Mutating an antibody Fv against a HicA toxin

The target is a bacterial HicA family toxin from a type II toxin-antitoxin system.

Target sequence: MRRNQLDWRLDDLKAIARALGIDWDQDGTSHCVFRQPGKNHVTVPGKRPIKPRYVRDFLALVDAVKGE

Starting Fv, numbered sequentially along each chain: VH: QVQLPESGPRLVKPSETLSLTCSVSGESITNKDYSWTWIRQHPGKGLEWIGNIYYSGRANYSPSLKTRLTISIDTSKNQFYLRLNSATAADTAVYYCARFWQSLVEPLFGPIENDVWGQGTTVTVSS VL: DIVMTQSPLSLPVTPGEPASISCRSSQSLVLAPGLTLLDWYLQKPGQSPQLLIYLASRRASGVPDRFSGSGSGTYFTLKISRVEAEDVGVYYCMQDLQAPYTFGQGTKVEIK

Predicted complex (target, then binder):
Amino acid sequence: MRRNQLDWRLDDLKAIARALGIDWDQDGTSHCVFRQPGKNHVTVPGKRPIKPRYVRDFLALVDAVKGE
Amino acid sequence: QVQLPESGPRLVKPSETLSLTCSVSGESITNKDYSWTWIRQHPGKGLEWIGNIYYSGRANYSPSLKTRLTISIDTSKNQFYLRLNSATAADTAVYYCARFWQSLVEPLFGPIENDVWGQGTTVTVSS
Amino acid sequence: DIVMTQSPLSLPVTPGEPASISCRSSQSLVLAPGLTLLDWYLQKPGQSPQLLIYLASRRASGVPDRFSGSGSGTYFTLKISRVEAEDVGVYYCMQDLQAPYTFGQGTKVEIK
Repeated sequence: MRRNQLDWRLDDLKAIARALGIDWDQDGTSHCVFRQPGKNHVTVPGKRPIKPRYVRDFLALVDAVKGE
Repeated sequence: QVQLPESGPRLVKPSETLSLTCSVSGESITNKDYSWTWIRQHPGKGLEWIGNIYYSGRANYSPSLKTRLTISIDTSKNQFYLRLNSATAADTAVYYCARFWQSLVEPLFGPIENDVWGQGTTVTVSS
Repeated sequence: DIVMTQSPLSLPVTPGEPASISCRSSQSLVLAPGLTLLDWYLQKPGQSPQLLIYLASRRASGVPDRFSGSGSGTYFTLKISRVEAEDVGVYYCMQDLQAPYTFGQGTKVEIK
């Protein structure tokens, strides 16, 4: 990632998941687990801003759901 | 180097089925980073997205055409297809097939591969 | 359906001068920070469309830097800093946020 500093929050990921029908579960406020049947789940720490690697992992799940 | 020629009948009678083939050359239609799309352009008008398909066979359709429209893919022939039933004069247009980048990952972290379009084929629906 | 509205629909230009085309969407095209799903296409006379700008502001590969896109939310602008003769054609904005993906009406740019 060049100089792209993402200011993503967990609520941004949840909004995308909701629009695509990706389930998620959050145990308290520390981590959120995003799931789709047949795909590896993605676990994202709730600390803001979300680190770029977790955004990448989440978007890979999104891409897999869109292409399925 | 990638090419997407459209082919099929150029004249279709009303009530008959409009059928087109997009033949993909220069790359595999199974590349997961792309979606395979049909777009049409009515005479003197703008572009209208009709639908798309992924290598898995999942398709999305324009709601206005959904009841008459089927998009399908044959990965062994590296082709995808448009079938529009019950054609009317309102379906007269230039039809394009296109390859679009569909992954969200790369746009955030770097450049994407450009779209590729066929040359377009004119289909006239007339009696 | 998300309605995309372009202005102007016809834009006569003089080579060497700047040009600006606007596009408005009926709802926000922001999926997340850095993901504003608005593209610009150019259809040159007699040709198929080609991508110019994606994610509202990023130039597609091979697009000259005289083209720039800006905007967020529901209002977007394509600018050409110095119009060249090869820039004539019809420009379309398109939203890629949700199906059905929809285009603006097009802006015809021509030399006056």

All structures and outcomes here are computed predictions, and no binding was measured.

Q: Is light-chain L31N, in CDR-L1, tolerated without loss of predicted affinity?

A: No, predicted affinity falls. A hydrophobic side chain becomes a polar amide, but neither design can be placed reliably on the target, so contacts offer no explanation. The starting design remains the incumbent.

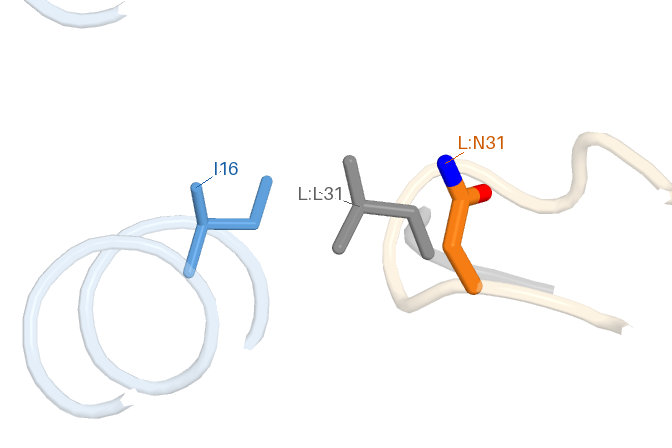
Light-chain L31N near target I16, with the old side chain gray, the new one orange and target residues blue. Here and below, any dashes link polar atoms that lie close in one sampled model; the text goes by what most predictions agree on, which may be fewer bonds.

Q: Is predicted binding worse or better with heavy-chain L104F, in CDR-H3?

A: Worse, and the mutation is dropped. Phenylalanine offers a larger, flatter hydrophobic surface than leucine, yet the binding position stays uncertain.

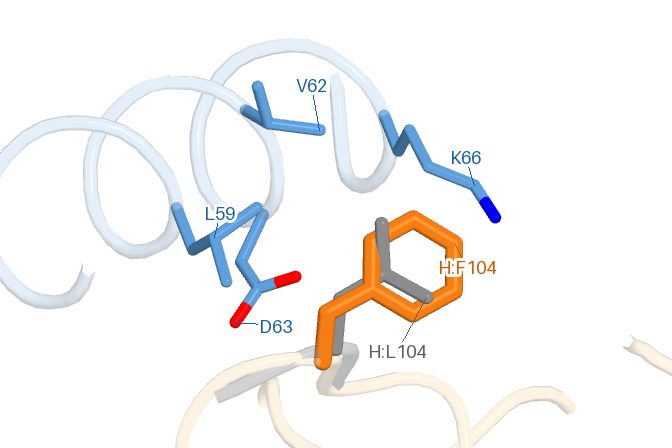
Heavy-chain L104F with target L59, V62, D63 and K66.

Q: Is predicted binding preserved, improved or reduced following heavy-chain S56Q + S103G + F109M?

A: Reduced. The variant lengthens a polar CDR-H2 side chain and removes a hydroxyl and an aromatic ring from CDR-H3. Without a dependable complex or separate tests, no single mutation can be blamed. None is kept.

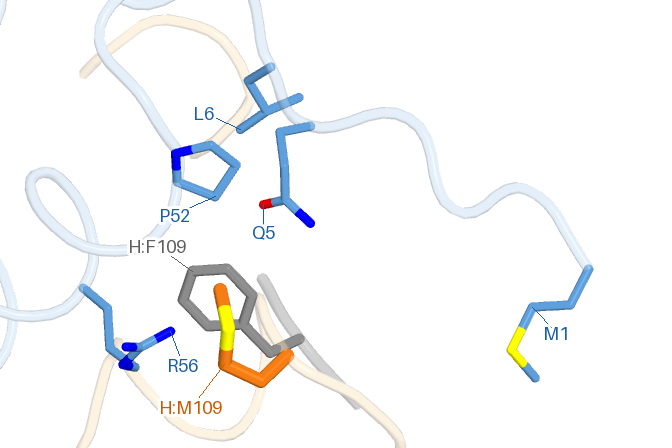
Heavy-chain F109M with target M1, Q5, L6, P52 and R56.

Q: A basic question: what does light-chain L31F do to predicted affinity?

A: It leaves it about the same, and the incumbent stays. Since phenylalanine is tolerated and asparagine is not, this position may prefer a hydrophobic residue, though the placement is still too uncertain to show why.

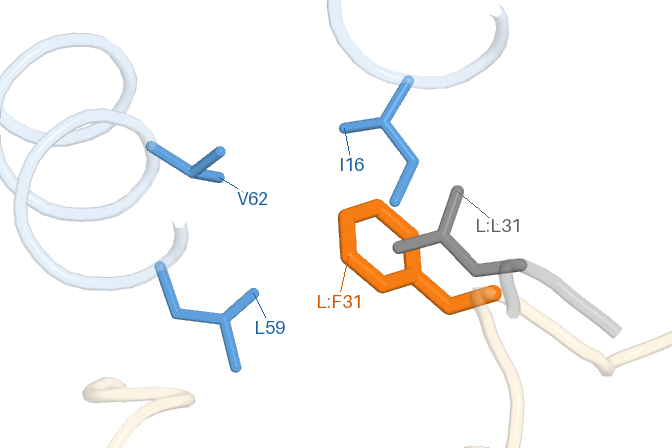
Light-chain L31F with target I16, L59 and V62.

Q: True or false: the heavy-chain S103N variant is predicted to bind less tightly than the incumbent.

A: True, so serine stays. Asparagine can also form hydrogen bonds but takes more room in CDR-H3. The complex remains unsettled, leaving the cause unknown.

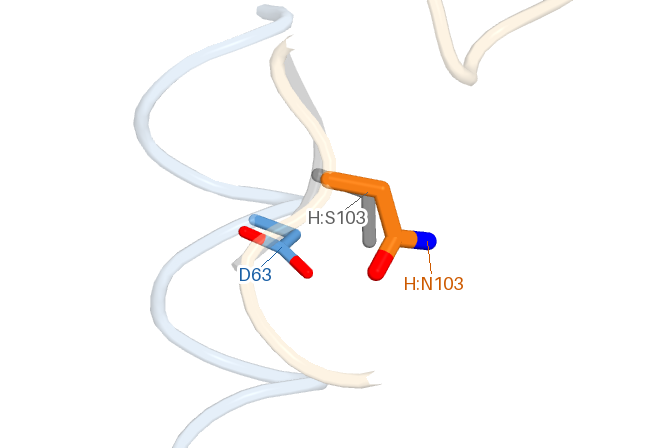
Heavy-chain S103N beside target D63.

Q: Is heavy-chain L104F + light-chain V30Y + D96S tolerated without loss of predicted affinity?

A: Yes, predicted affinity even improves, and this variant becomes the incumbent. A credible complex now emerges. Heavy-chain F104 lies against target L59, V62 and K66, whose hydrocarbon portions suit an aromatic ring, and its backbone hydrogen-bonds to target D63. Light-chain Y30, in CDR-L1, only grazes target D12, while light-chain S96, in CDR-L3, has no consistent contact. L104F alone fared worse, so the gain needs at least one of the light-chain mutations and cannot be credited to the ring alone.

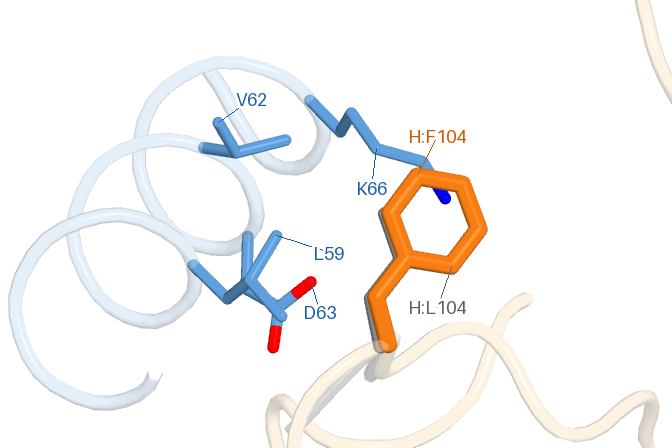
Heavy-chain L104F with target L59, V62, D63 and K66.

Q: Is predicted binding worse or better with heavy-chain V105L + light-chain P33V + L35I?

A: Far worse, and the variant is discarded. In the incumbent, heavy-chain V105 in CDR-H3 nestles against target R56, L59 and A60. In CDR-L1, light-chain P33 touches target W8 and D12 and makes a backbone hydrogen bond to W8, which light-chain L35 also contacts. The variant no longer docks convincingly. All the replacements are hydrophobic, so shape, or the loss of proline's rigidity, probably matters, though their effects cannot be separated.

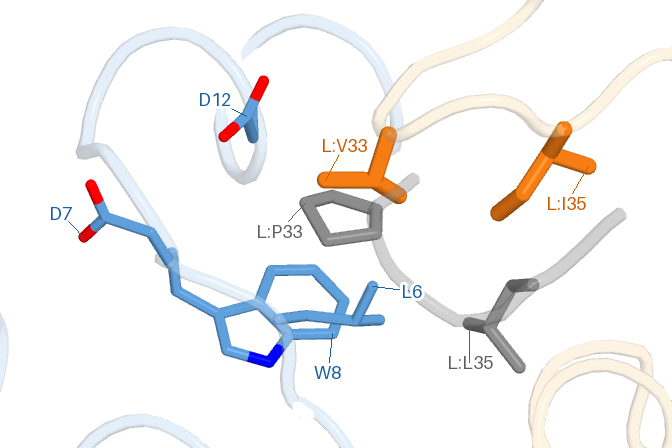
Light-chain P33V + L35I with target L6, D7, W8 and D12.

Q: Is predicted binding preserved, improved or reduced following heavy-chain E106K, in CDR-H3?

A: Improved, making this the new incumbent. Neither glutamate nor lysine holds a steady contact with the target, but heavy-chain F109 now reaches target V55. The charge reversal may act indirectly by repositioning the loop. Simple attraction is an unconvincing explanation, since nearby target R56 is also positive.

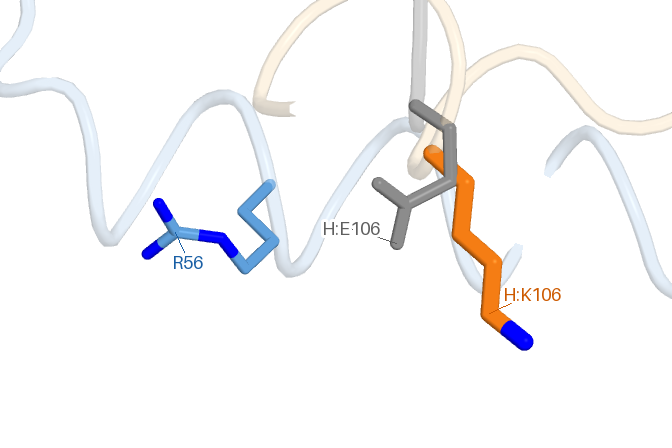
Heavy-chain E106K near target R56.

Q: What does light-chain A32S, in CDR-L1, do to predicted affinity?

A: It reduces it sharply, so alanine stays. Light-chain A32 rests its methyl group against target W8, whereas with serine the complex loses its defined arrangement. A hydroxyl beside the tryptophan ring may give up water without finding a replacement partner.

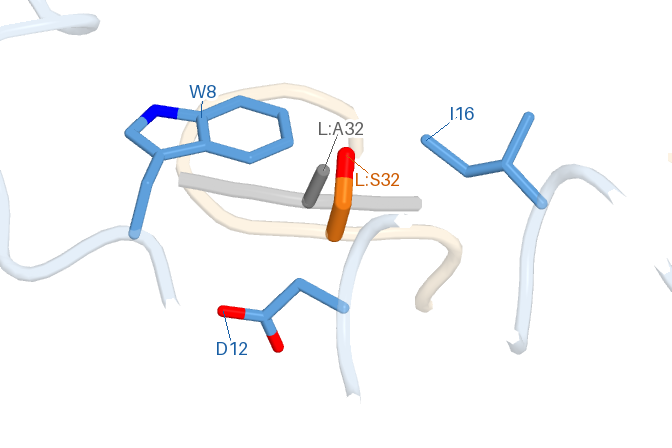
Light-chain A32S with target W8, D12 and I16.

Q: True or false: the heavy-chain N114K variant is predicted to bind less tightly than the incumbent.

A: False; it is predicted to bind more tightly and becomes the incumbent. This CDR-H3 position has no lasting target contact before or after. Elsewhere, heavy-chain S103 trades its hydrogen bond to target D63 for simple packing, which does not explain the gain.

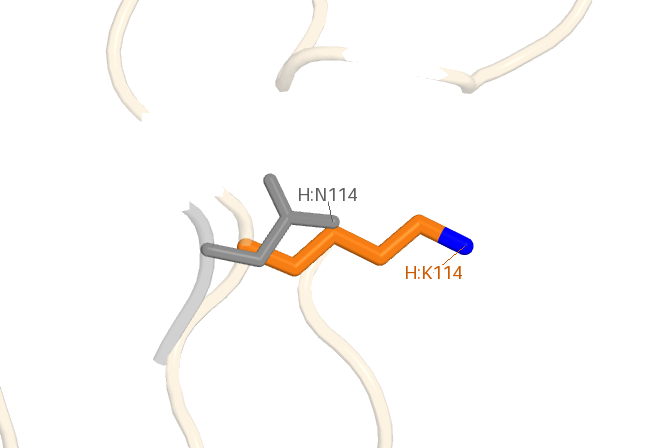
Heavy-chain N114K, with no target residue close enough to draw.

Q: Is light-chain G34D, in CDR-L1, tolerated without loss of predicted affinity?

A: Yes, predicted affinity is roughly unchanged, and the incumbent stays. Glycine only brushes target L6, while aspartate sits against it and heavy-chain F109 also reaches it. A carboxylate is a poor partner for leucine, which may offset the added contact.

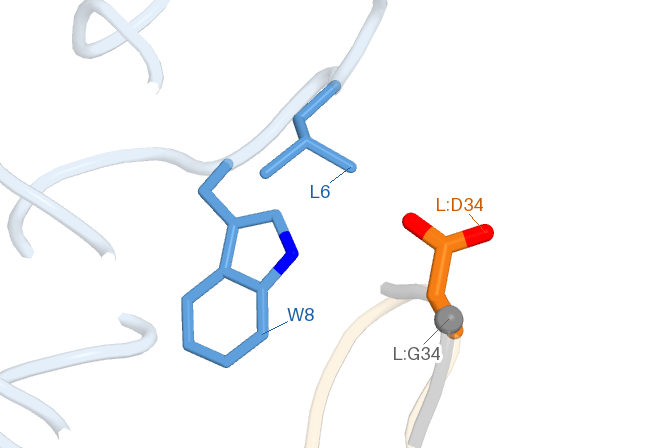
Light-chain G34D with target L6 and W8.

Q: Is predicted binding worse or better with heavy-chain P107K, in CDR-H3?

A: Far better, and the mutation is kept. Neither residue engages the target consistently. However, heavy-chain Y54 now lies against target K66, heavy-chain Q102 gains a hydrogen bond to K66, and heavy-chain S103 recovers its bond to target D63. Removing proline's backbone constraint plausibly lets the loop settle more closely along this helix.

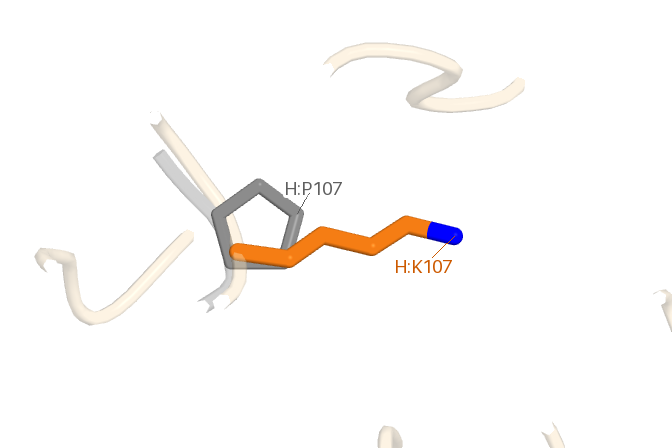
Heavy-chain P107K, with no target residue close enough to draw.

Q: Is predicted binding preserved, improved or reduced following heavy-chain R58E + F104D + G110R?

A: Greatly reduced, and the incumbent stands. Heavy-chain R58, in CDR-H2, hydrogen-bonds to the backbone of target K66 and lies against target E68. Heavy-chain F104 covers target L59, V62 and K66, while heavy-chain G110 has no regular contact. The variant has no trustworthy placement. It would put one acid beside target E68 and another on a hydrophobic patch next to target D63, and arginine could crowd CDR-H3. Any of these could contribute.

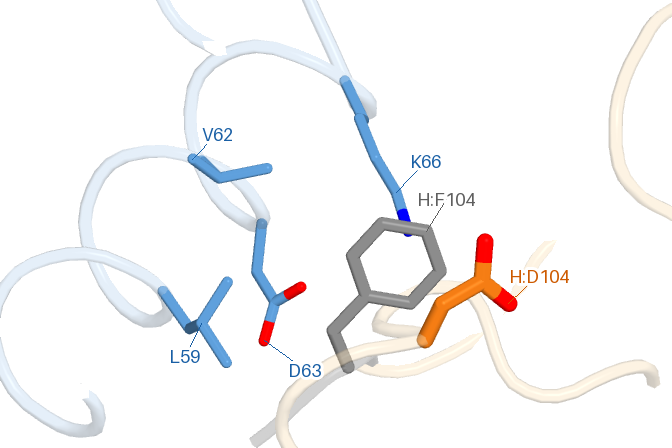
Heavy-chain F104D, laid onto the earlier design's pose, with target L59, V62, D63 and K66.

Q: What does heavy-chain Q102E + F104L + light-chain Y30L do to predicted affinity?

A: It lowers it, so the variant is set aside. In CDR-H3, heavy-chain Q102 hydrogen-bonds to target K66, whereas glutamate merely skims the like-charged target D63 and forms no salt bridge. Leucine at heavy-chain 104 keeps target L59 and the backbone bond to D63 but loses V62 and K66. Light-chain 30 loses its faint contact with target D12. New contacts, from heavy-chain R58 to the target V65 backbone and heavy-chain F109 to target L6, apparently do not compensate. The weakened hold on target K66 is a plausible cause, though no mutation is isolated.

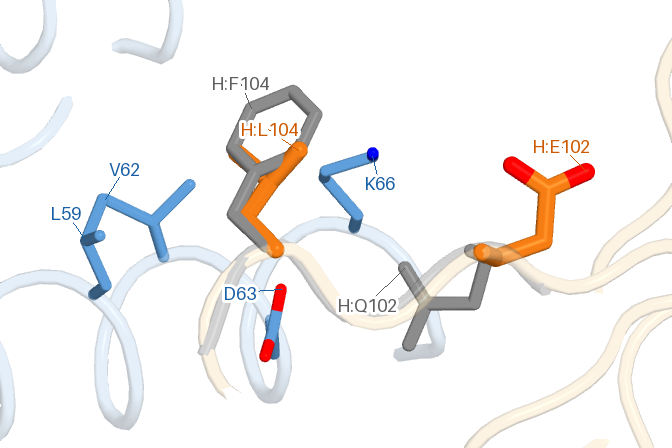
Heavy-chain Q102E + F104L with target L59, V62, D63 and K66.

Q: True or false: the heavy-chain V105T + F109Y + G110T variant is predicted to bind less tightly than the incumbent.

A: True, and it is not kept. Threonine at heavy-chain 105 gains hydrogen bonds to target D63 and the backbone of L59 and A60, but loses valine's packing on R56, L59 and A60. Tyrosine at heavy-chain 109 still touches target R56 but gives up P52, V55 and a backbone bond to R2. Heavy-chain 110 still has no steady contact, and light-chain L35 loses target L59. Together, the added hydroxyls seem a poor exchange for hydrophobic fit.

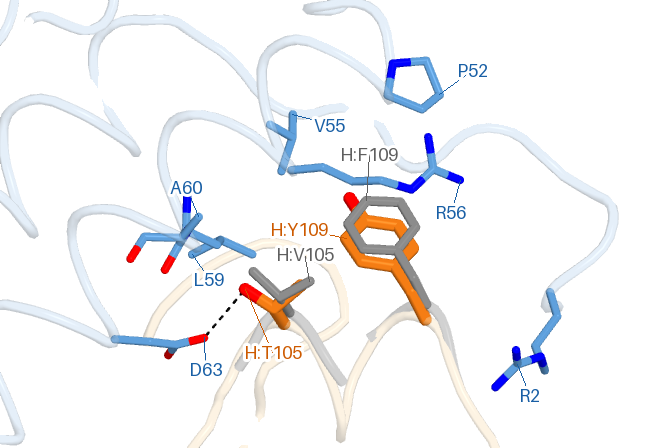
Heavy-chain V105T + F109Y with target R2, P52, V55, R56, L59, A60 and D63.

The best design carries heavy-chain L104F + E106K + P107K + N114K and light-chain V30Y + D96S. It is predicted to bind far better than the start, with a confidently modelled interface.

Final sequence: VH: QVQLPESGPRLVKPSETLSLTCSVSGESITNKDYSWTWIRQHPGKGLEWIGNIYYSGRANYSPSLKTRLTISIDTSKNQFYLRLNSATAADTAVYYCARFWQSFVKKLFGPIEKDVWGQGTTVTVSS VL: DIVMTQSPLSLPVTPGEPASISCRSSQSLYLAPGLTLLDWYLQKPGQSPQLLIYLASRRASGVPDRFSGSGSGTYFTLKISRVEAEDVGVYYCMQSLQAPYTFGQGTKVEIK

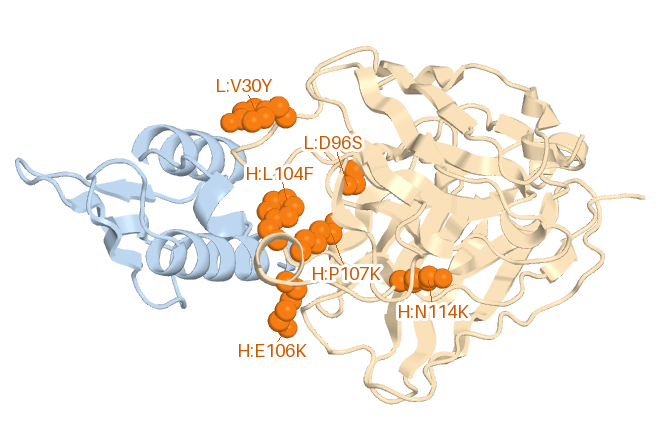
The final complex, with the target pale blue, the binder pale orange and side chains that differ from the start as orange spheres.

The predictions favor hydrophobic residues along the target helix from P52 to K66: phenylalanine at heavy-chain 104 and 109, and valine at 105. Around target W8, they favor light-chain A32, P33 and L35 with heavy-chain L108, while a hydrophobic light-chain 31 meets target I16. Target D63, K66 and G67 take hydrogen bonds from heavy-chain S56, R58, Q102 and S103 and the CDR-H3 backbone, with heavy-chain Y54 packing alongside.

Lysines at heavy-chain 106, 107 and 114 are also favored, apparently indirectly. The predictions disfavor a hydroxyl at light-chain 32. On the weaker evidence of combined mutations, they also disfavor acids facing target D63 and E68, hydroxyls at heavy-chain 105 and 109, and reshaping the residues that cover target W8.